Student: The target is a pyridoxamine 5'-phosphate oxidase putative domain-containing protein from Bacteroidales: MEAVQKVYDFLEGAKTYYLATVENDQPRVRIYGTYLLFEGNLYIMAFRRTNAVDQLKANCKAEIATFCKGKQLRLTCKLVEDDRQAVRDAMAEKMPSLKAVAGEKYANFVMMRVTEATAVISQGLSEEGETCHF

The starting design is a 77-residue minibinder: YEINGLILKSEFVEEDGDVIYPLVTVEKDGKKKIYLLAFNLITHKIVFYNDGNGKEKPAEKLEYIDEVAEFVKEEYN

A model of the two together, with the target as the first chain:
Amino acid sequence: MEAVQKVYDFLEGAKTYYLATVENDQPRVRIYGTYLLFEGNLYIMAFRRTNAVDQLKANCKAEIATFCKGKQLRLTCKLVEDDRQAVRDAMAEKMPSLKAVAGEKYANFVMMRVTEATAVISQGLSEEGETCHF
Amino acid sequence: YEINGLILKSEFVEEDGDVIYPLVTVEKDGKKKIYLLAFNLITHKIVFYNDGNGKEKPAEKLEYIDEVAEFVKEEYN
């Protein structure tokens, strides 16, 4: 199974995850609930006016962590905006309620591609786990 | 969730500090409207909403604001 697909499947099972970003030298974290696999790439979606989008524009380093069915995902990556309409269209198809509120050409949301990723999936609280890159 | 002839549901999108941004569907008499809400988890008040028609709208313009706020409070409290 392709590494990016394993991470996508984990997020699909967990439904929500913590997204960590950097504001200058301060870590910031919050809960997100969006994910998309499109053309072999993993994406998350953010409301364009959130602090996280501003933080990622200034420093694209990020980490995603969540827990599902006794397993932990830790995903260290960079989040880079992908401004293509096709990506926004794909997200709106996956989550149709977005169509009603996304504005013209779905401009109210930004899609962020997961890049330079190292993912560790481990059992329970073990520090050992399967490591993947994508 | 039903209250006063309304059927309410939500889908979680993201959190940013004390504010969450759920997608909320409000159905009355078979007609559905979908809003992206900004809801403050501390004050339990709707901060603003977006109904897809351009800019963020002030919370006081939202139809059934009291029912919607109570629903979100119950769902995410």
């Amino acid at each position: 199974m392709e590494a990016v697909q394993k991470v996508y499947d984990f997020l699909e099972g967990a439904k929500t995850y913590y997204l960590a970003t950097v504001e200058n030298d301060q870590p910031r974290v919050r809960i997100y609930g969006t994910y998309l696999l499109f053309e072999g790439n993993l994406y998350i979606m953010a409301f364009r006016r959130t602090n996280a989008v501003d933080q990622l524009k200034a420093n694209c380093k990020a980490e995603i962590a969540t827990f599902c069915k006794g397993k932990q995902l830790r995903l260290t990556c960079k989040l880079v905006e992908d401004d293509r309409q096709a990506v926004r269209d794909a997200m709106a198809e996956k989550m149709p309620s977005l169509k009603a509120v996304a504005g013209e050409k779905y401009a109210n949301f930004v899609m962020m591609r997961v890049t330079e990723a190292t993912a560790v999936i481990s059992q329970g609280l073990s520090e050992e786990g399967e490591t993947c890159h994508f | 969730y039903e209250i006063n002839g309304l059927i309410l549901k939500s889908e979680f999108v993201e959190e940013d500090g004390d504010v969450i941004y759920p997608l909320v569907t409000v159905e009355k008499d078979g007609k559905k409207k979908i809003y992206l809400l900004a809801f403050n988890l501390i004050t339990h008040k709707i901060v603003f909403y977006n109904d897809g028609n351009g800019k963020e709208k002030p919370a006081e313009k939202l139809e059934y604001i009291d029912e919607v706020a109570e629903f979100v409070k119950e769902e995410y409290n």

Where do they meet?

Tutor: Every structure and effect described here rests on a computer prediction of the interface, not on measurement. The binder's second strand pairs with the target's backbone at Ile31 and Gly33. Neighbouring binder strands cover a largely hydrophobic surface that includes target Phe47, Met95, Leu98 and Val101. Each mutant is built on and compared with the baseline, the best design so far.

Student: What about Glu14Lys/Asp51Ser in the binder? Glu14 lies against target Tyr32, Ala46 and Phe47, hydrogen-bonding to Tyr32 and the Phe47 backbone. Asp51 grazes target Ala100.

Tutor: This mutant underperforms in silico. It cannot be placed reliably on the target, but lysine may be unsuited to a site where glutamate accepts hydrogen bonds.

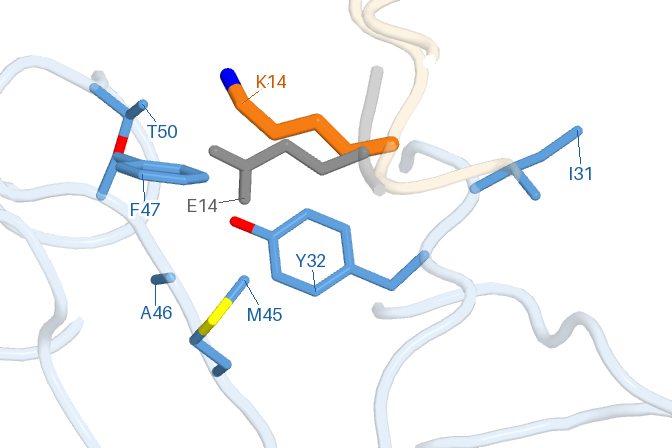
Glu14Lys near target Tyr32 and Phe47, with the old side chain gray, the new one orange and target residues blue. Throughout, dashed lines are the polar contacts of just the one model drawn; some don't hold up in repeat predictions, and the text doesn't count them.

Student: And Val13Tyr/Asp16Ser? Val13 pairs with the backbone of target Gly33, and Asp16 hydrogen-bonds to target Asn51.

Tutor: The pair is predicted to be damaging, and its position is uncertain. Tyrosine might be too bulky, or serine might replace aspartate's hydrogen bonds poorly.

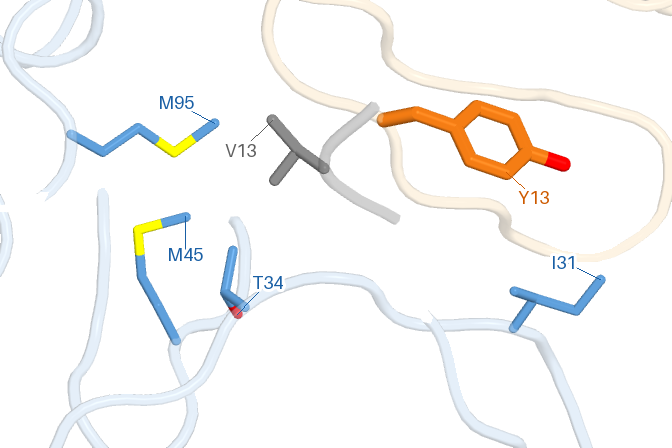
Val13Tyr laid onto the earlier design's pose, near target Ile31, Met45 and Met95.

Student: How does Glu15Thr/Asn50Ile fare? Glu15 rests on target Arg30 and Ile31 and bonds to the Ile31 backbone. Asn50 skims target Val101 and Asn108.

Tutor: It outperforms by a wide margin in silico, and both changes enter the baseline. Thr15 keeps the bonds to target Ile31, while Ile50 settles against target Phe47 and Val101. Binder Tyr21 now meets target Thr50, and binder Gly54 bonds to target Asn108. Threonine suits strands and isoleucine suits a greasy patch, so either could contribute.

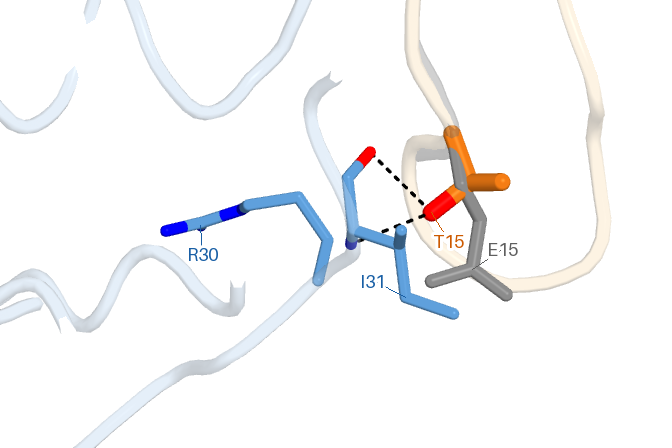
Glu15Thr beside target Arg30 and Ile31.

Student: What of Phe12Met/Glu14Asp? Phe12 covers target Thr16, Ile31, Tyr32 and Gly33, while Glu14 links target Tyr32 and Phe47.

Tutor: That is predicted to be damaging. Met12 keeps only target Tyr32 and Gly33. Asp14 retains both hydrogen bonds but no longer packs against target Tyr32, so reduced packing is a plausible cause.

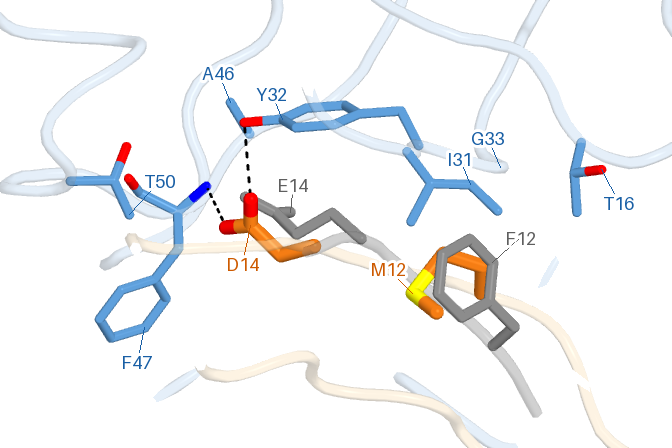
Phe12Met/Glu14Asp with target Thr16, Ile31, Tyr32 and Phe47.

Student: And Phe12Leu/Gly52Ser? The Phe12 ring sits on target Thr16 and Ile31 through Gly33, and loop residue Gly52 brushes target Ala100.

Tutor: In silico, it underperforms badly. Leu12 makes only glancing contacts, while Ser52 stays at the periphery. Leucine probably cannot cover what the flat ring covers, though the changes are not separated.

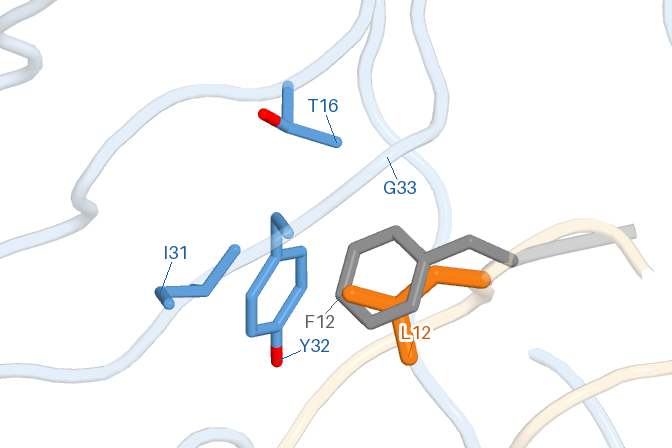
Phe12Leu with target Thr16, Ile31, Tyr32 and Gly33.

Student: Suppose the same ring is changed in Glu11Asp/Phe12Leu? Glu11 touches target Met95 and hydrogen-bonds to target Ser97.

Tutor: This is predicted to be very damaging. Asp11 has no lasting contact, and Leu12 reaches only target Ile31. Both replacements may be too small.

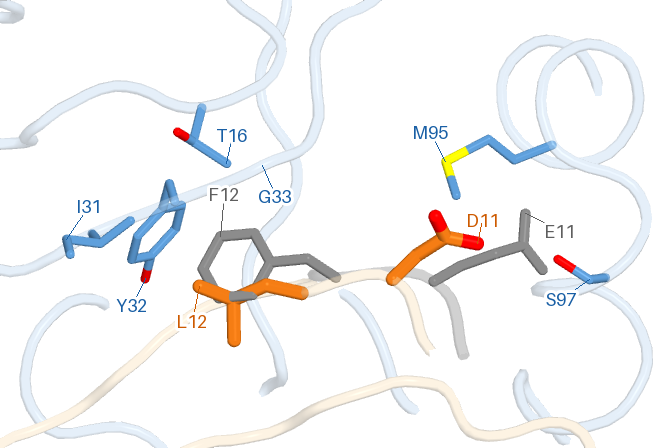
Glu11Asp/Phe12Leu near target Ile31, Tyr32, Met95 and Ser97.

Student: What happens with Ile50Leu/Asn53Ile? Ile50 lies on target Phe47 and Val101, and loop residue Asn53 grazes target Ala100 and Gly103.

Tutor: The mutant greatly underperforms in silico. Leu50 meets target Lys105 instead, Ile53 finds no regular partner, and binder Glu11 loses its contacts. Side-chain branching may matter for seating the binder, but the loop change could also be responsible.

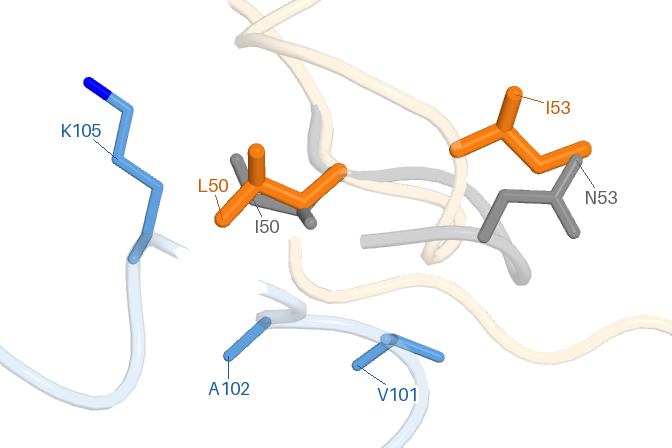
Ile50Leu/Asn53Ile near target Val101 and Lys105, with the old binder laid onto the new pose.

Student: And Asp51Asn/Glu56Arg? Asp51 lightly touches target Ala100 and Val101, while Glu56 forms a salt bridge with target Arg49.

Tutor: Together they are predicted to be damaging. Binder Asn51 remains marginal, and Arg56 loses the bridge. Putting a positive charge near target Arg49 is the likely problem.

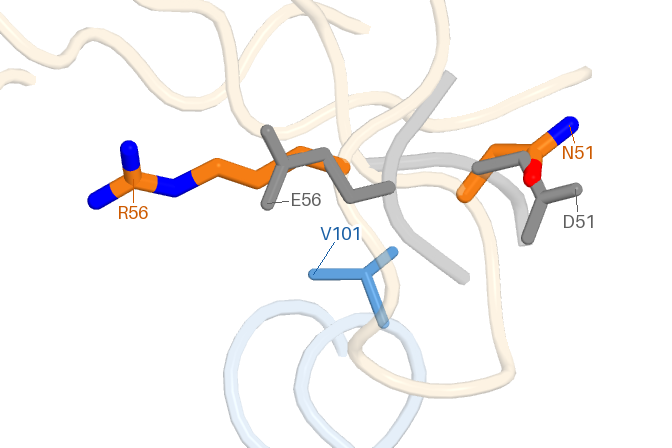
Asp51Asn/Glu56Arg with target Val101, the old binder laid onto the new pose.

Student: How about Asp16Gln/Leu36Val? Asp16 contacts target Thr50 and Asn51, and Leu36, on the fourth strand, contacts target Phe47, Val101 and Phe109.

Tutor: It underperforms heavily in silico. Gln16 preserves aspartate's contacts, but Val36 keeps only target Val101. That suggests valine is too short to reach the aromatic rings.

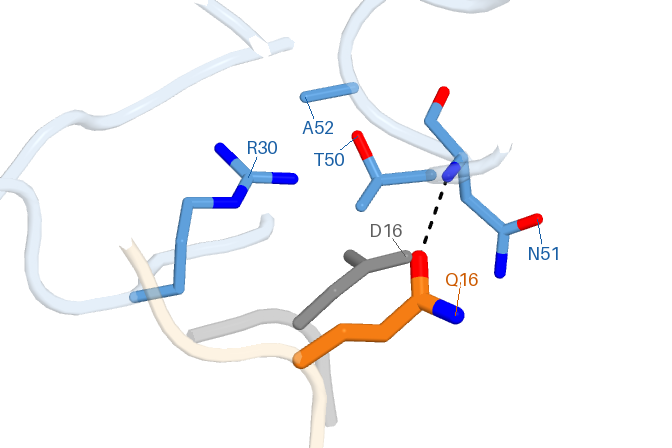
Asp16Gln beside target Thr50, Asn51 and Ala52.

Student: What does Phe12Tyr/Tyr35Val do? Phe12 spans the patch around target Thr16 and Ile31, whereas Tyr35 scarcely reaches target Val101.

Tutor: It is predicted to be strongly damaging. Tyr12 gains a hydrogen bond to the target's Ile31 backbone but leaves Thr16, and Val35 stays marginal. These contacts do not readily explain so large a drop.

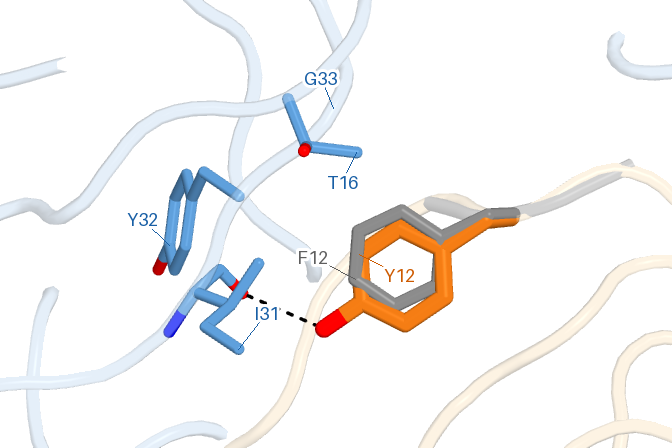
Phe12Tyr with target Thr16, Ile31, Tyr32 and Gly33.

Student: And Glu14Tyr/Leu23Ile? Glu14 bonds to target Tyr32 and Phe47. Leu23, on the third strand, rests on target Met95, Ser97, Leu98 and Val101.

Tutor: This one underperforms in silico. Tyr14 lies against target Tyr32, Phe47 and Phe109 without hydrogen bonds, and Ile23 keeps only target Ser97 and Leu98. Aromatic contact apparently does not make up for the losses.

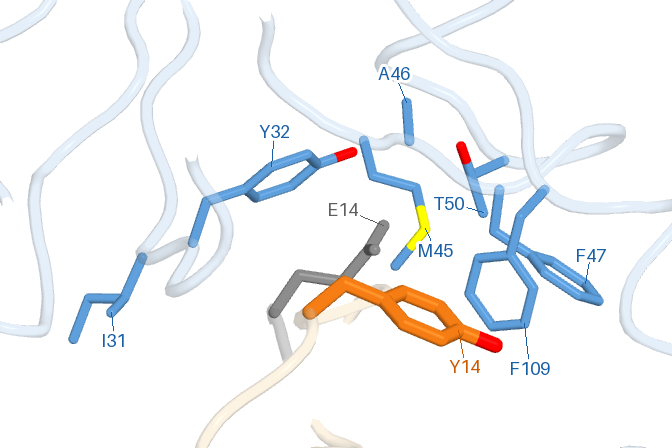
Glu14Tyr among target Tyr32, Phe47 and Phe109.

Student: What if that glutamate changes in Glu14Met/Gly54Tyr? The Gly54 backbone hydrogen-bonds to target Asn108.

Tutor: The combination is predicted to be severely damaging, with no dependable arrangement to inspect. Methionine lacks the carboxylate, and tyrosine might not fit where glycine does.

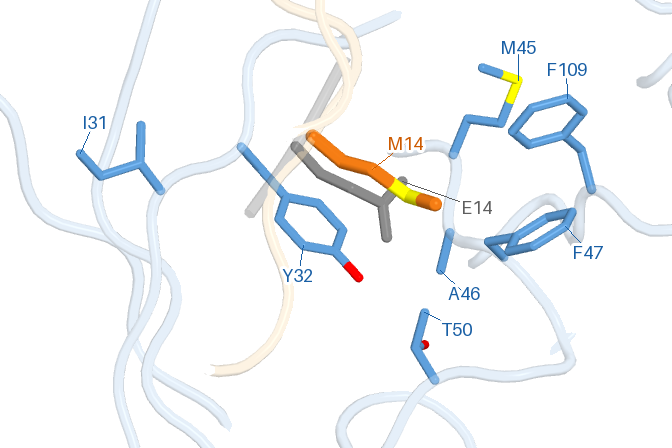
Glu14Met near target Tyr32, Ala46 and Phe47.

Student: And Glu14Asp/Asp16Ser? Glu14 sits between target Tyr32 and Phe47, and Asp16 bonds to the backbone of target Asn51.

Tutor: It underperforms sharply in silico, and its contacts are too uncertain to read. Shortening one acid and removing the other may loosen two polar anchors on the same strand.

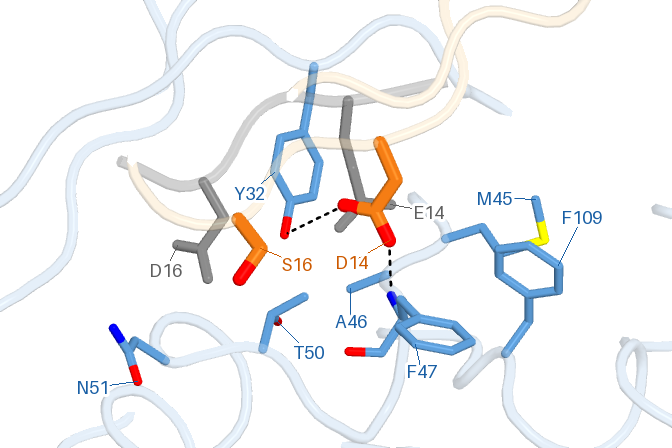
Glu14Asp/Asp16Ser near target Tyr32, Phe47, Thr50 and Asn51.

Student: What about Val13Leu/Val68Phe? Val13 makes its backbone bond to target Gly33, and Val68, in the helix, has no consistent target contact.

Tutor: This is predicted to be advantageous, and both changes join the baseline. Leu13 keeps the bond and reaches target Met45, Met95, Leu98 and Phe109. Filling that hydrophobic pocket is the likely benefit. Phe68 stays off the interface, although an indirect contribution remains possible.

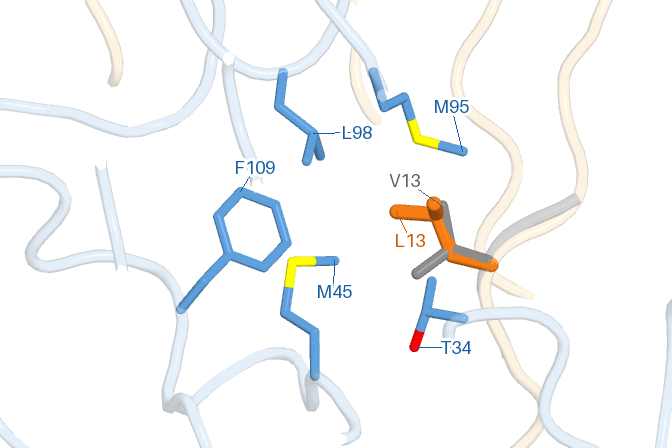
Val13Leu among target Met45, Met95, Leu98 and Phe109.

Student: How does Glu14Leu/Leu36His compare? Both old residues touch target Phe47, with Glu14 also bonding to target Tyr32 and Leu36 reaching target Val101 and Phe109.

Tutor: It substantially underperforms the baseline in silico. Leu14 merely rests on target Tyr32, while His36 keeps leucine's partners. The missing hydrogen bonds may be costly, as may a polar ring in hydrophobic surroundings.

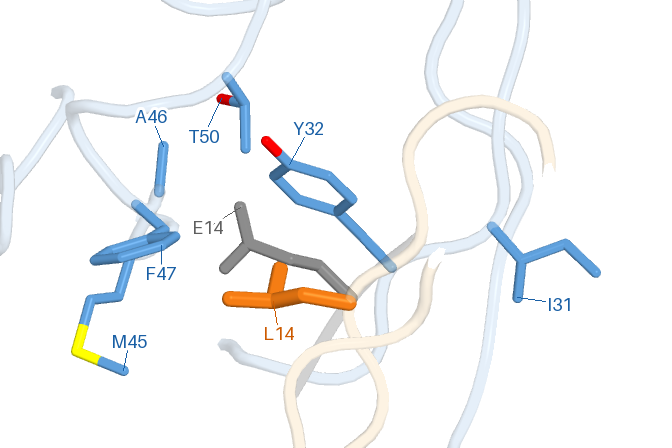
Glu14Leu near target Tyr32, Ala46 and Phe47.

Student: And Leu13Val/Tyr21Ser? Leu13 occupies the pocket by target Met45, and Tyr21 leans on target Phe47 and Thr50.

Tutor: These are predicted to be highly damaging. Val13 retains only the backbone bond, Ser21 loses steady contact, and binder Glu14 no longer bonds to target Tyr32. Both smaller side chains probably leave gaps.

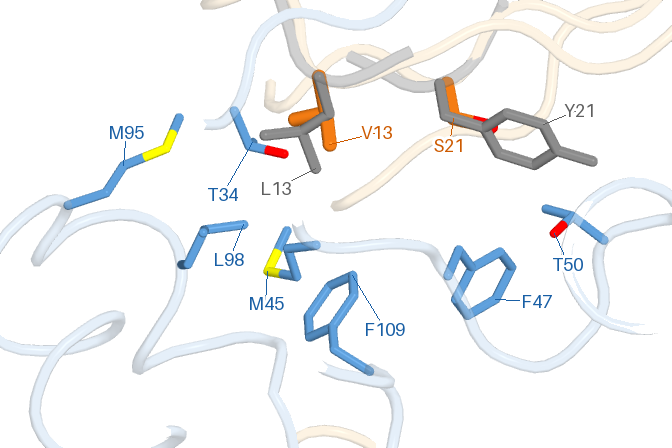
Leu13Val/Tyr21Ser with target Met45, Phe47, Thr50 and Leu98.

Student: What of Thr15Glu/Asp16Ser? Thr15 bonds to the target backbone at Ile31, and Asp16 now does so at Asn51 and Ala52.

Tutor: In silico, the mutant underperforms. Glu15 maintains the strand pairing, but Ser16 only touches target Thr50. Losing aspartate's hydrogen bonds could explain it, perhaps along with losing threonine's strand preference.

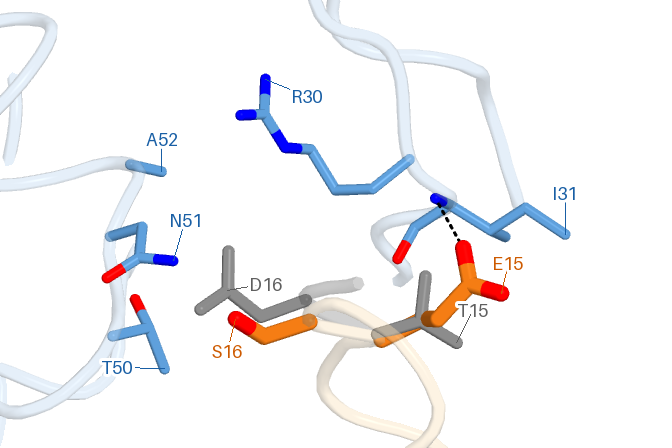
Thr15Glu/Asp16Ser beside target Ile31, Thr50, Asn51 and Ala52.

Student: And Phe12Leu/Glu14Gln? Both old residues lie against target Tyr32, and Glu14 hydrogen-bonds to it.

Tutor: That pair is predicted to be very damaging. Leu12 just brushes target Gly33. Gln14 keeps its packing and the bond to target Phe47, but not the bond to Tyr32. Every mutant containing Phe12Leu fares far worse, which points toward the ring without isolating it.

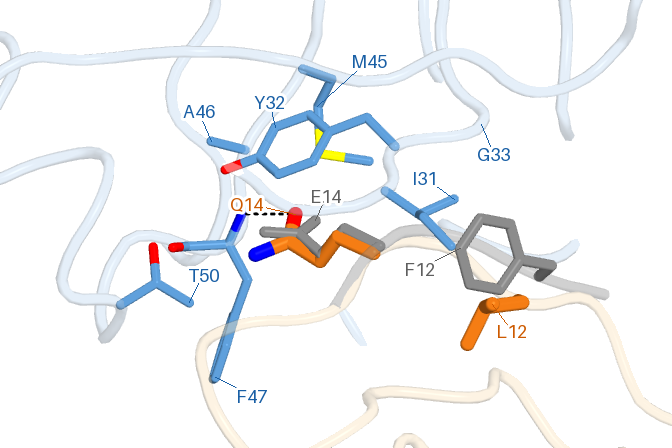
Phe12Leu/Glu14Gln with target Tyr32, Gly33 and Phe47.

Student: What about Leu13Ala/Gly52Ile? Leu13 fills its pocket and pairs with target Gly33, while Gly52 skims target Ala100.

Tutor: It underperforms by a large margin in silico. Ala13 loses both the pocket and the backbone bond, and Ile52 remains peripheral. Binder Phe12 leaves its patch for target Met45, Met95 and Leu98, suggesting that the strand shifts to fill the vacancy.

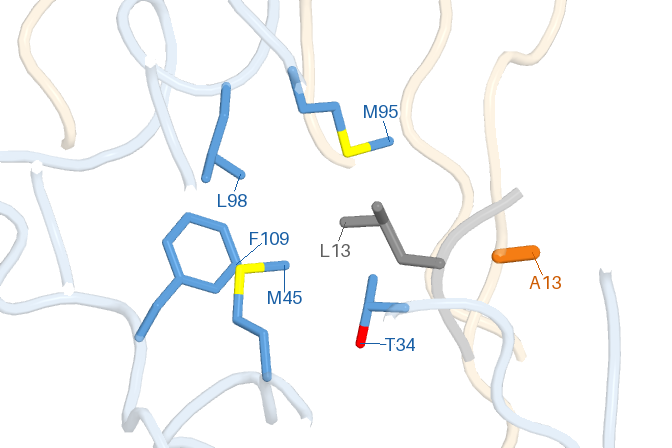
Leu13Ala among target Met45, Met95, Leu98 and Phe109.

Student: Which design ranks highest overall?

Tutor: The one carrying Val13Leu/Glu15Thr/Asn50Ile/Val68Phe far outperforms the start in silico and has a confidently predicted interface. Its sequence is: YEINGLILKSEFLETDGDVIYPLVTVEKDGKKKIYLLAFNLITHKIVFYIDGNGKEKPAEKLEYIDEFAEFVKEEYN

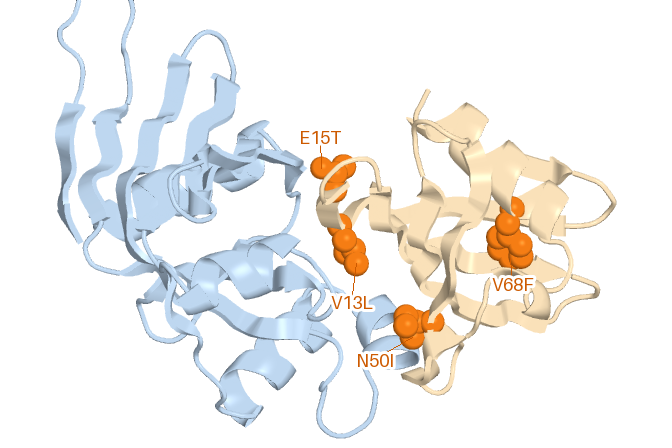
The final complex, with the target pale blue, the binder pale orange and side chains that differ from the start as orange spheres.

Student: So what does this target want from a binder?

Tutor: The predictions favor a strand paired with target Ile31 and Gly33. Along it, they favor Phe12 lying over target Thr16 and Tyr32, Leu13 filling the pocket of target Met45, Met95, Leu98 and Phe109, and strand-friendly Thr15. Two acids supply hydrogen bonds: Glu14 to target Tyr32 and the Phe47 backbone, and Asp16 to the target backbone at Asn51 and Ala52.

Around that strand, they favor binder Tyr21, Leu23, Leu36 and Ile50 covering the hydrophobic surface around target Phe47 and Val101, with Glu56 opposite target Arg49. Because the changes come in pairs, individual preferences are inferences. Still, the predictions argue against replacing the Phe12 ring, shrinking or rebranching the hydrophobic side chains, and shortening, neutralizing or reversing the interface acids.